The target was an HTH luxR-type domain-containing protein from Burkholderiaceae.

Target sequence: MADRLTPRERDVLSLIADGLACKAIAARLCISEQTVRKHRRRLLGKTGAPNAAALCTLAIRQADTAPKPFLPSIHLPRRPASPHEN

Starting nanobody, numbered sequentially along the chain: QVQLQESGGGLVQAGGSLRLSCAASGRTSSIDAMGWFRQAPGKEREFVAAIYFLTDRTYDADSVKGRFAISRDNAKNTVYLQMNSLKPEDTAVYYCAAKNDILISHGPEYYDYWGQGTQVTVSS

Computed backbone of the complex, before any changes:
């Protein structure tokens, strides 16, 4: 029943859609690379993606067709990475 | 926006087979998954099977695993449910459903579009 994305999973999925690898995502979100990999593993499970490349494809499609999620987190930190770098 | 049309239901003897079809029309380019649900009298609508379009992954309920197979026509927005070794307890109205959601979720509340249903009756 609770198979929606957590706020952190949504943040990670969005940055995957922007083409960032785990190390860059970790820097952007100010969390460890290991924590990013945990979120990515959960995203692989929640989407059925067999690998990171497939997850990236799904992330891009989700961004292009943006369904209306449950009240998404708006507390995405705007820390060191420039948004227009993506 | 999306219309779903089921076909292929009917009366069949136990042990027999049926193939259900569901054609999607309208704004179909955003559909991420299609699936089948069923509802017997006095029971809740339950998940049967789903196929996810970008990964081609399929998921089946435990009650039908090994007997039912979902597939789709890659050239069309049509999915099929092949039902083999049918049992009287498979008797239900079968509904086609579709969603705009890449996440794997089997509850009916996660599906955005529904067909009118097709009756499957399995006699002993």

All structures and outcomes here were computed rather than measured, with each effect judged by comparing predicted interfaces.

The first round tested L54I in the binder's CDR2, and the design ranked higher. Like the leucine before it, Ile54 lay against the target's helical residues Leu58 and Arg61, while binder Ser30 gained a backbone hydrogen bond to Arg61. Branching closer to the backbone may have fitted this surface better without sacrificing hydrophobic contact. This design became the baseline.

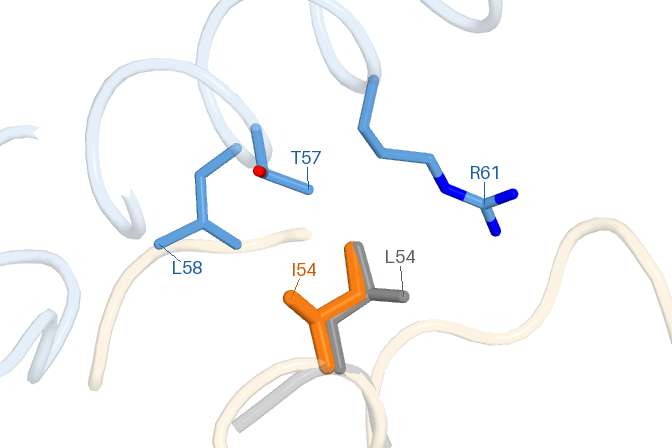
L54I beside target Thr57, Leu58 and Arg61, with the old side chain gray, the new one orange and target residues blue. Here and below, any dashes link polar atoms that lie close in one sampled model; only those that persist from model to model count as bonds in the text.

S29F/S105D, in CDR1 and CDR3, made no appreciable difference to the ranking. Binder residue 29 kept its hydrogen bond to target Arg61, a backbone interaction that does not require a particular side chain. Asp105 formed a salt bridge with target Arg4, which serine had only grazed, but the pair brought no net gain and was dropped.

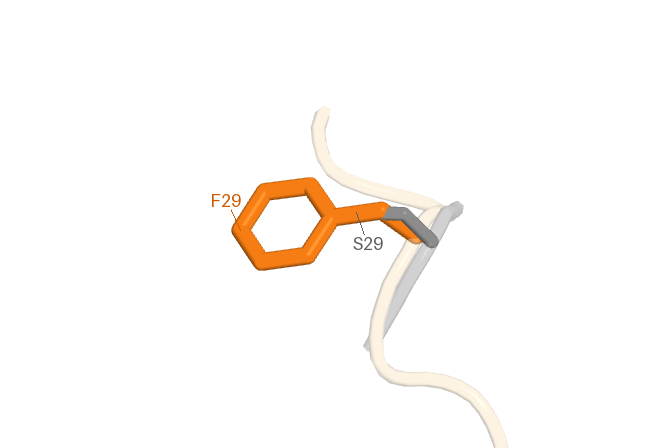
S29F, with the old binder laid onto the new pose and no target residue close enough to draw.

With I54T/S105L, the design ranked far lower and could not be placed reliably on the target. Threonine put a hydroxyl where isoleucine had met target Leu58 and Arg61, and leucine put a hydrocarbon near the charged Arg4. Either mismatch could have been responsible.

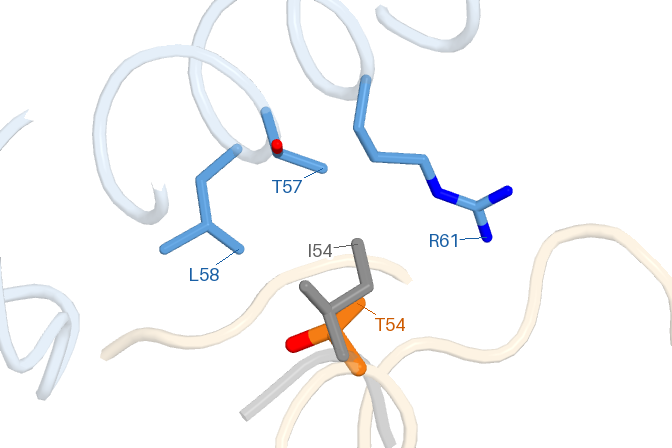
I54T laid onto the earlier design's pose, near target Thr57, Leu58 and Arg61.

The CDR3 substitution N100L was predicted to be harmful. Neither asparagine nor leucine made lasting contact with the target, yet binder Ser30 lost its hydrogen bond to Arg61. The effect was presumably indirect, perhaps through loop shape.

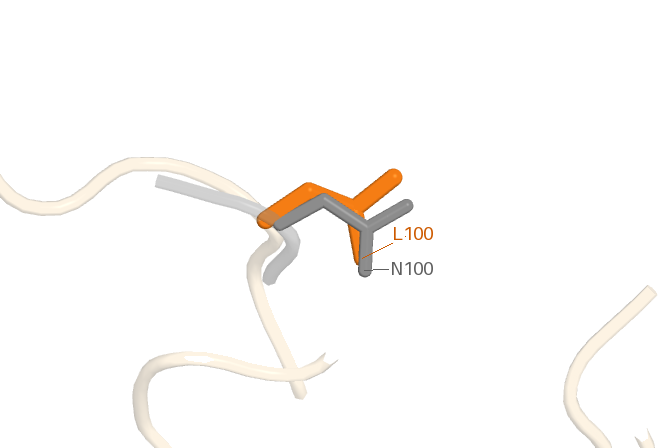
N100L, with no target residue close enough to draw.

T55L/S105N was predicted to diminish binding. In CDR2, Thr55 had skimmed target residues 47 to 50 and Leu58, whereas leucine pressed against Ala49, Ala54 and Leu58. Asn105 hydrogen-bonded to the backbone of target Asp3, but binder Ile104 lost contact with Gly48. The new contacts may have come at the expense of the neighboring fit, though neither substitution could be blamed individually.

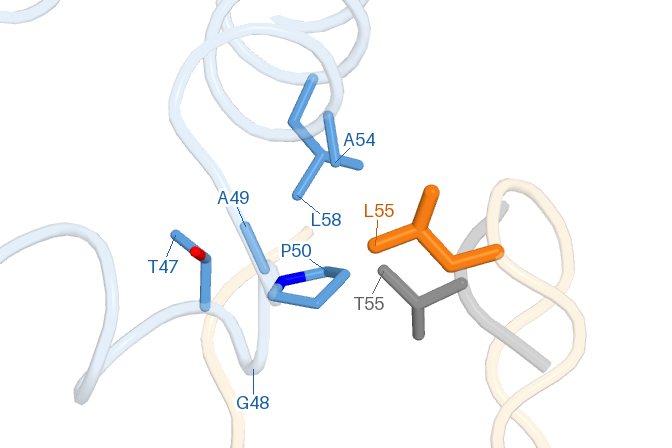
T55L among target Thr47, Gly48, Ala49, Pro50, Ala54 and Leu58.

The CDR1 pair S30D/D32N was predicted to be harmless but no help. Residue 30 traded its backbone hydrogen bond to target Arg61 for contact with Thr65. Neutral Asn32 gave up aspartate's salt bridge to Arg61 and only brushed that residue and Leu58. The bridge was evidently dispensable in this combination, and the baseline stood.

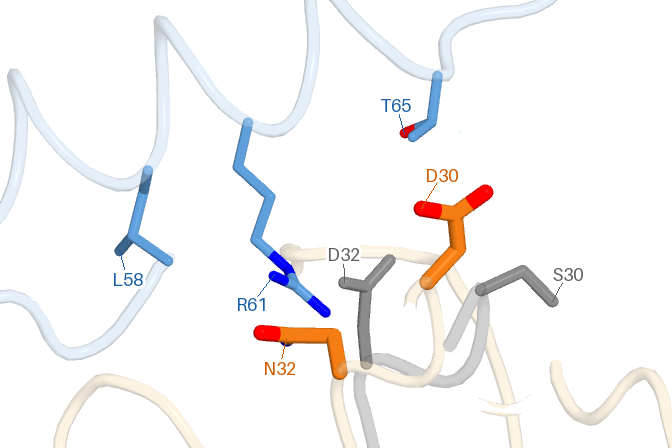
S30D/D32N with target Leu58, Arg61 and Thr65.

D101E/Y110W, both in CDR3, ranked lower. Asp101 had formed a salt bridge with target Arg4, but the longer glutamate lost it and made only glancing contact with Gln62. Trp110 still rested on Arg4 but lacked tyrosine's contact with Met1. Either loss may have mattered, and the first illustrated that conserving a charge need not conserve its pairing.

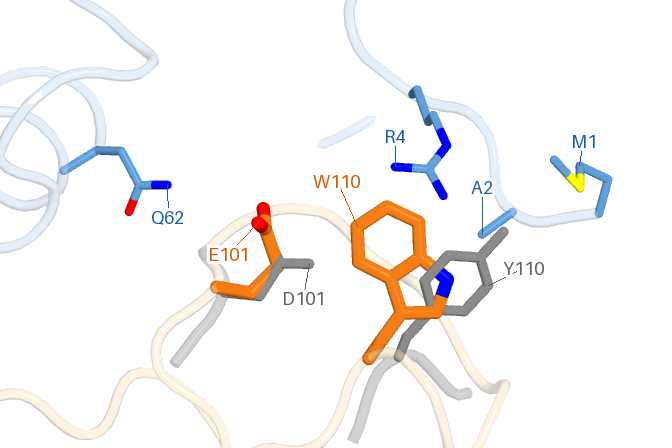
D101E/Y110W with target Met1, Ala2, Arg4 and Gln62.

On its own, S105D left the ranking essentially unchanged. Aspartate turned serine's marginal contact with target Arg4 into close packing and a salt bridge. An exposed ion pair may gain little once the cost of shedding water is paid, and the substitution was not retained in this round.

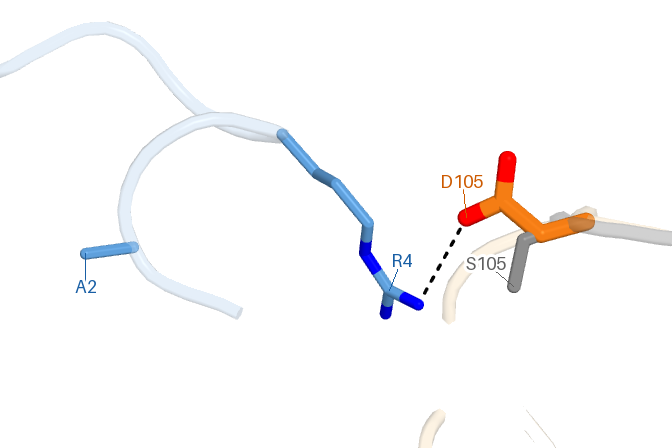
S105D near target Ala2 and Arg4.

The design carrying D32E/I104V was predicted to bind more tightly. Glu32 preserved the salt bridge to target Arg61 with a longer reach. In CDR3, Val104 kept the backbone-to-backbone hydrogen bond with Lys46 and the contact with Thr47, but gave up isoleucine's packing against Lys46 and Gly48. Binder Ser30 also lost its bond to Arg61. These contacts did not explain the gain, and both substitutions entered the baseline.

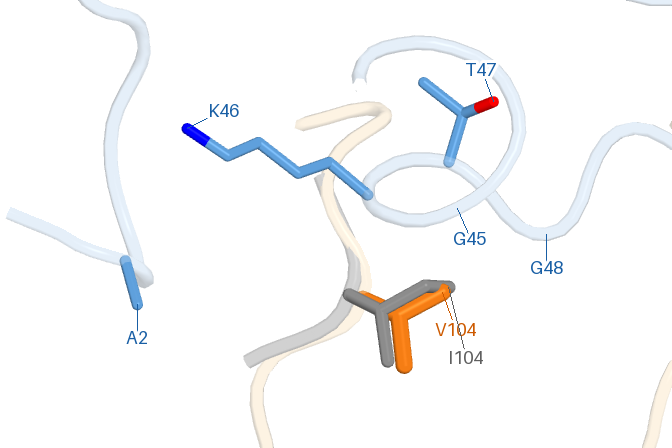
I104V beside target Ala2, Gly45, Lys46, Thr47 and Gly48.

E32R/L103Y ranked far lower, with no dependable binding arrangement. Arginine placed a positive charge where glutamate had paired with target Arg61. In CDR3, tyrosine replaced a leucine nestled among target Arg4, Leu5 and Lys46. Repulsion and crowding were both plausible causes.

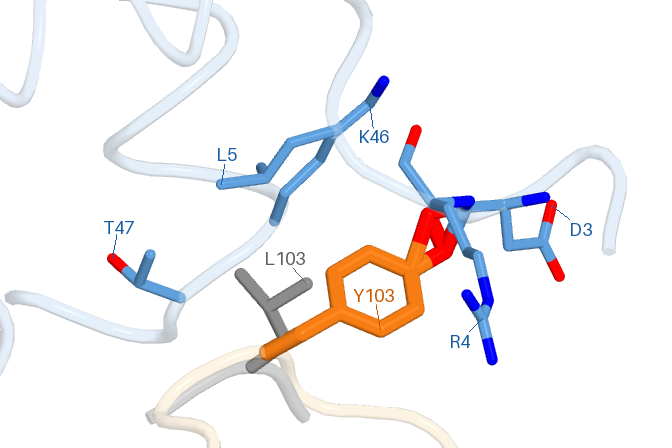
L103Y with target Asp3, Arg4, Leu5, Lys46 and Thr47.

I31Q/Y59L was predicted to be very harmful, and the model could not settle on a complex. Ile31 in CDR1 had only grazed target Arg61, as Tyr59 in CDR2 had grazed Gly48. Such slight contacts did not account for the result, although either residue might have supported the binder's own loops.

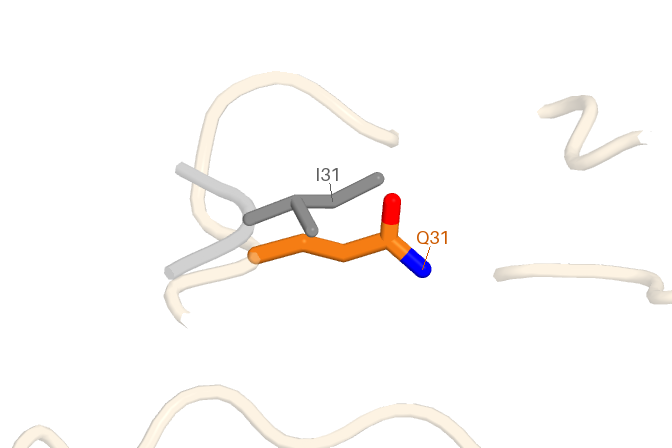
I31Q, with no target residue close enough to draw.

T55S/S105D was predicted to boost binding. The smaller Ser55 retained only light contact with target Gly48 and Pro50. Asp105, replacing a serine that no longer had a stable contact, lay against Arg4 and formed a salt bridge, while binder Leu103 gained contact with Met1. S105D alone had been neutral, which hinted at a role for Ser55, but that test had used an earlier baseline. Both substitutions were carried forward.

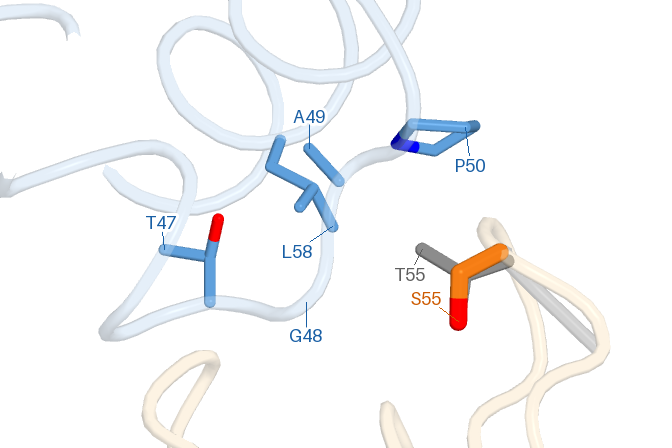
T55S near target Thr47, Gly48, Ala49, Pro50 and Leu58.

After Y110D, the design ranked far lower and had no trustworthy placement. Binder Tyr110 had lain against target Arg4, and an acid was no substitute despite its complementary charge. The position seemed to need a broad packing surface, and a further negative charge alongside binder Asp101 and Asp105 may also have been unfavorable.

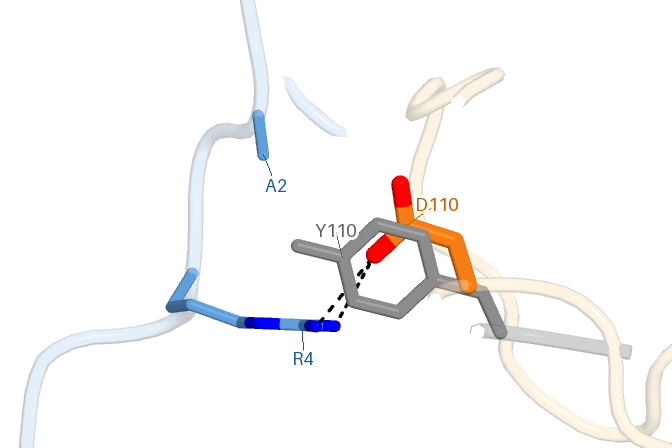
Y110D near target Ala2 and Arg4.

I102V was predicted to diminish binding sharply. In CDR3, Ile102 had spanned target Thr47, Leu58 and Gln62, whereas valine kept Leu58 and Gln62 but no longer reached Thr47. So large a cost for removing one carbon suggested a closely fitted anchor between the target's helices.

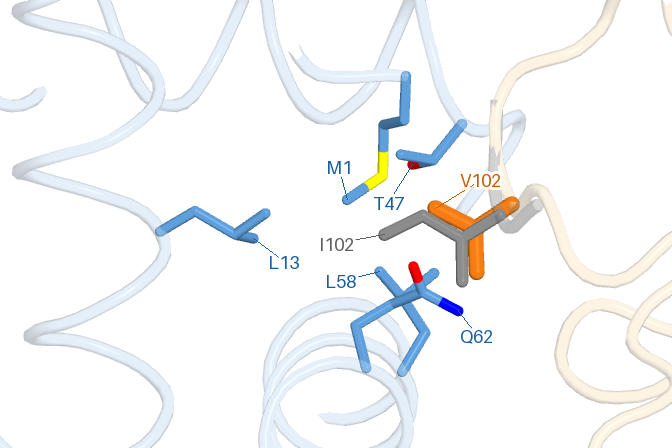
I102V among target Met1, Leu13, Thr47, Leu58 and Gln62.

I102L/Y110L also ranked far lower, and no convincing complex emerged. Leu102 matched isoleucine in size but branched differently, which may have spoiled the fit against target Thr47, Leu58 and Gln62. Leu110 removed the aromatic ring that had covered Arg4. The two effects could not be separated.

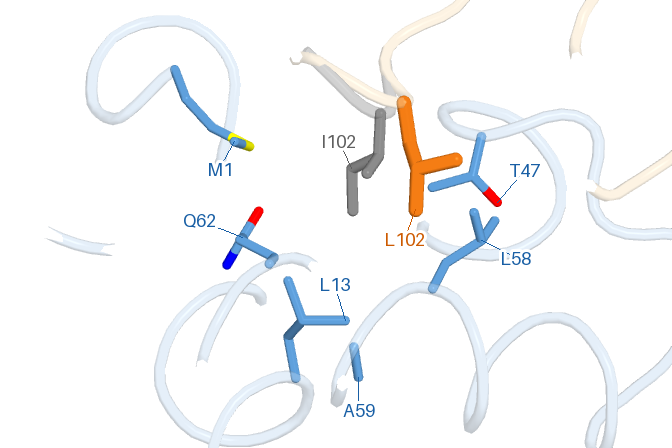
I102L laid onto the earlier design's pose, among target Met1, Leu13, Thr47, Leu58, Ala59 and Gln62.

With E32A/I54F, the binder was predicted to bind much more weakly. Ala32 lost the salt bridge to target Arg61 and made no lasting contact in its place. Phe54 still met Leu58 and Arg61 but lost isoleucine's contact with Thr57. Because an earlier design had tolerated Asn32, the missing charge may not have been the whole explanation.

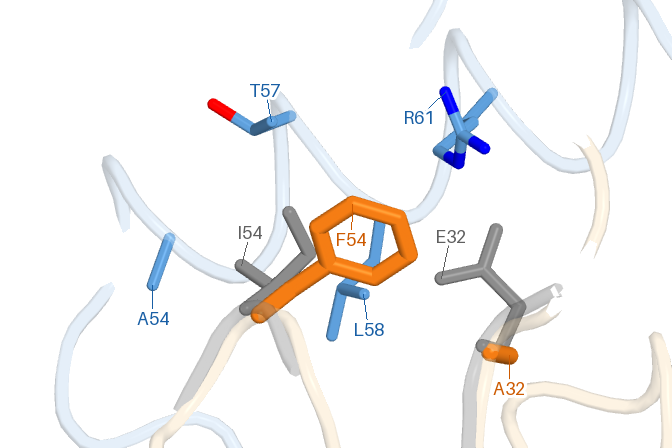
E32A/I54F with target Ala54, Thr57, Leu58 and Arg61.

S55I/I102V ranked far below the baseline. Ile55 pressed on target Gly48, Ala49 and Leu58, in place of serine's light contacts, while binder Arg57 lost its packing against Gly48. Val102 again fell short of Thr47. I102V had been very costly alone, so the pair showed only that the added bulk at 55 did not rescue it.

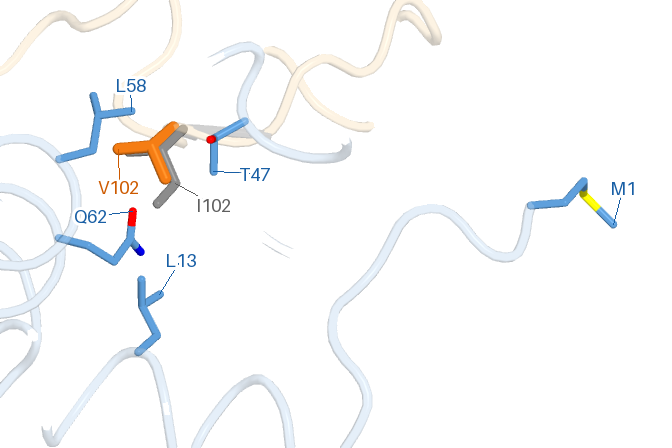
I102V, from the paired substitution, among target Met1, Leu13, Thr47, Leu58 and Gln62.

I102F/D105N was predicted to be strongly harmful, leaving the binder's placement uncertain. Phenylalanine may have been too large for the space isoleucine filled between target Thr47, Leu58 and Gln62. Asparagine also removed the charge that had paired residue 105 with Arg4, so the cause remained ambiguous.

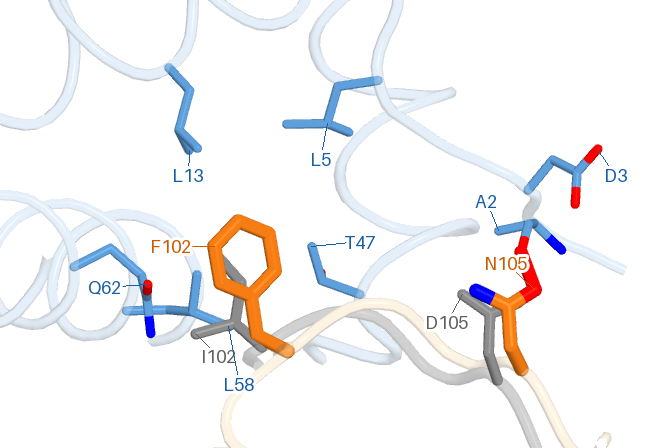
I102F/D105N with target Ala2, Asp3, Leu5, Leu13, Thr47, Leu58 and Gln62.

The best design was therefore the one from the twelfth round, carrying D32E/L54I/T55S/I104V/S105D. It ranked far higher than the starting nanobody, and its interface was predicted with confidence.

Final sequence: QVQLQESGGGLVQAGGSLRLSCAASGRTSSIEAMGWFRQAPGKEREFVAAIYFISDRTYDADSVKGRFAISRDNAKNTVYLQMNSLKPEDTAVYYCAAKNDILVDHGPEYYDYWGQGTQVTVSS

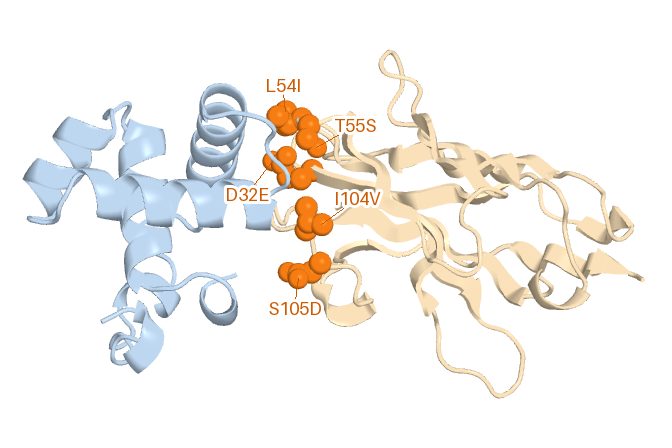
The final complex, with the target pale blue, the binder pale orange and side chains that differ from the start as orange spheres.

Against this target, the predictions favored closely fitted aliphatic side chains flanked by acids. Binder Ile102 spanned target Thr47, Leu58 and Gln62, Ile54 covered Thr57, Leu58 and Arg61, and Leu103 met Met1, Arg4, Leu5 and Lys46. Target Arg4 was best served by binder Asp101, Asp105 and the ring of Tyr110, and Arg61 by Glu32, although not every salt bridge was decisive. Hydrogen bonds joined the backbone of binder Ser29 to Arg61, the backbone of Val104 to that of Lys46, and binder Arg57 to the backbone of Gly48. A small residue at binder position 55 appeared to suit the target's Gly48 to Pro50 loop.

The clearest changes to avoid were shortening Ile102, replacing Tyr110 with an acid and putting leucine at 100, despite that position's lack of direct contact. On the weaker evidence of paired substitutions, the predictions also disfavored other shapes at 102 and 110, polar or aromatic residues at 54, bulk at 55 or 103, a longer acid at 101, a positive charge facing Arg61, and replacing Ile31 and Tyr59 together.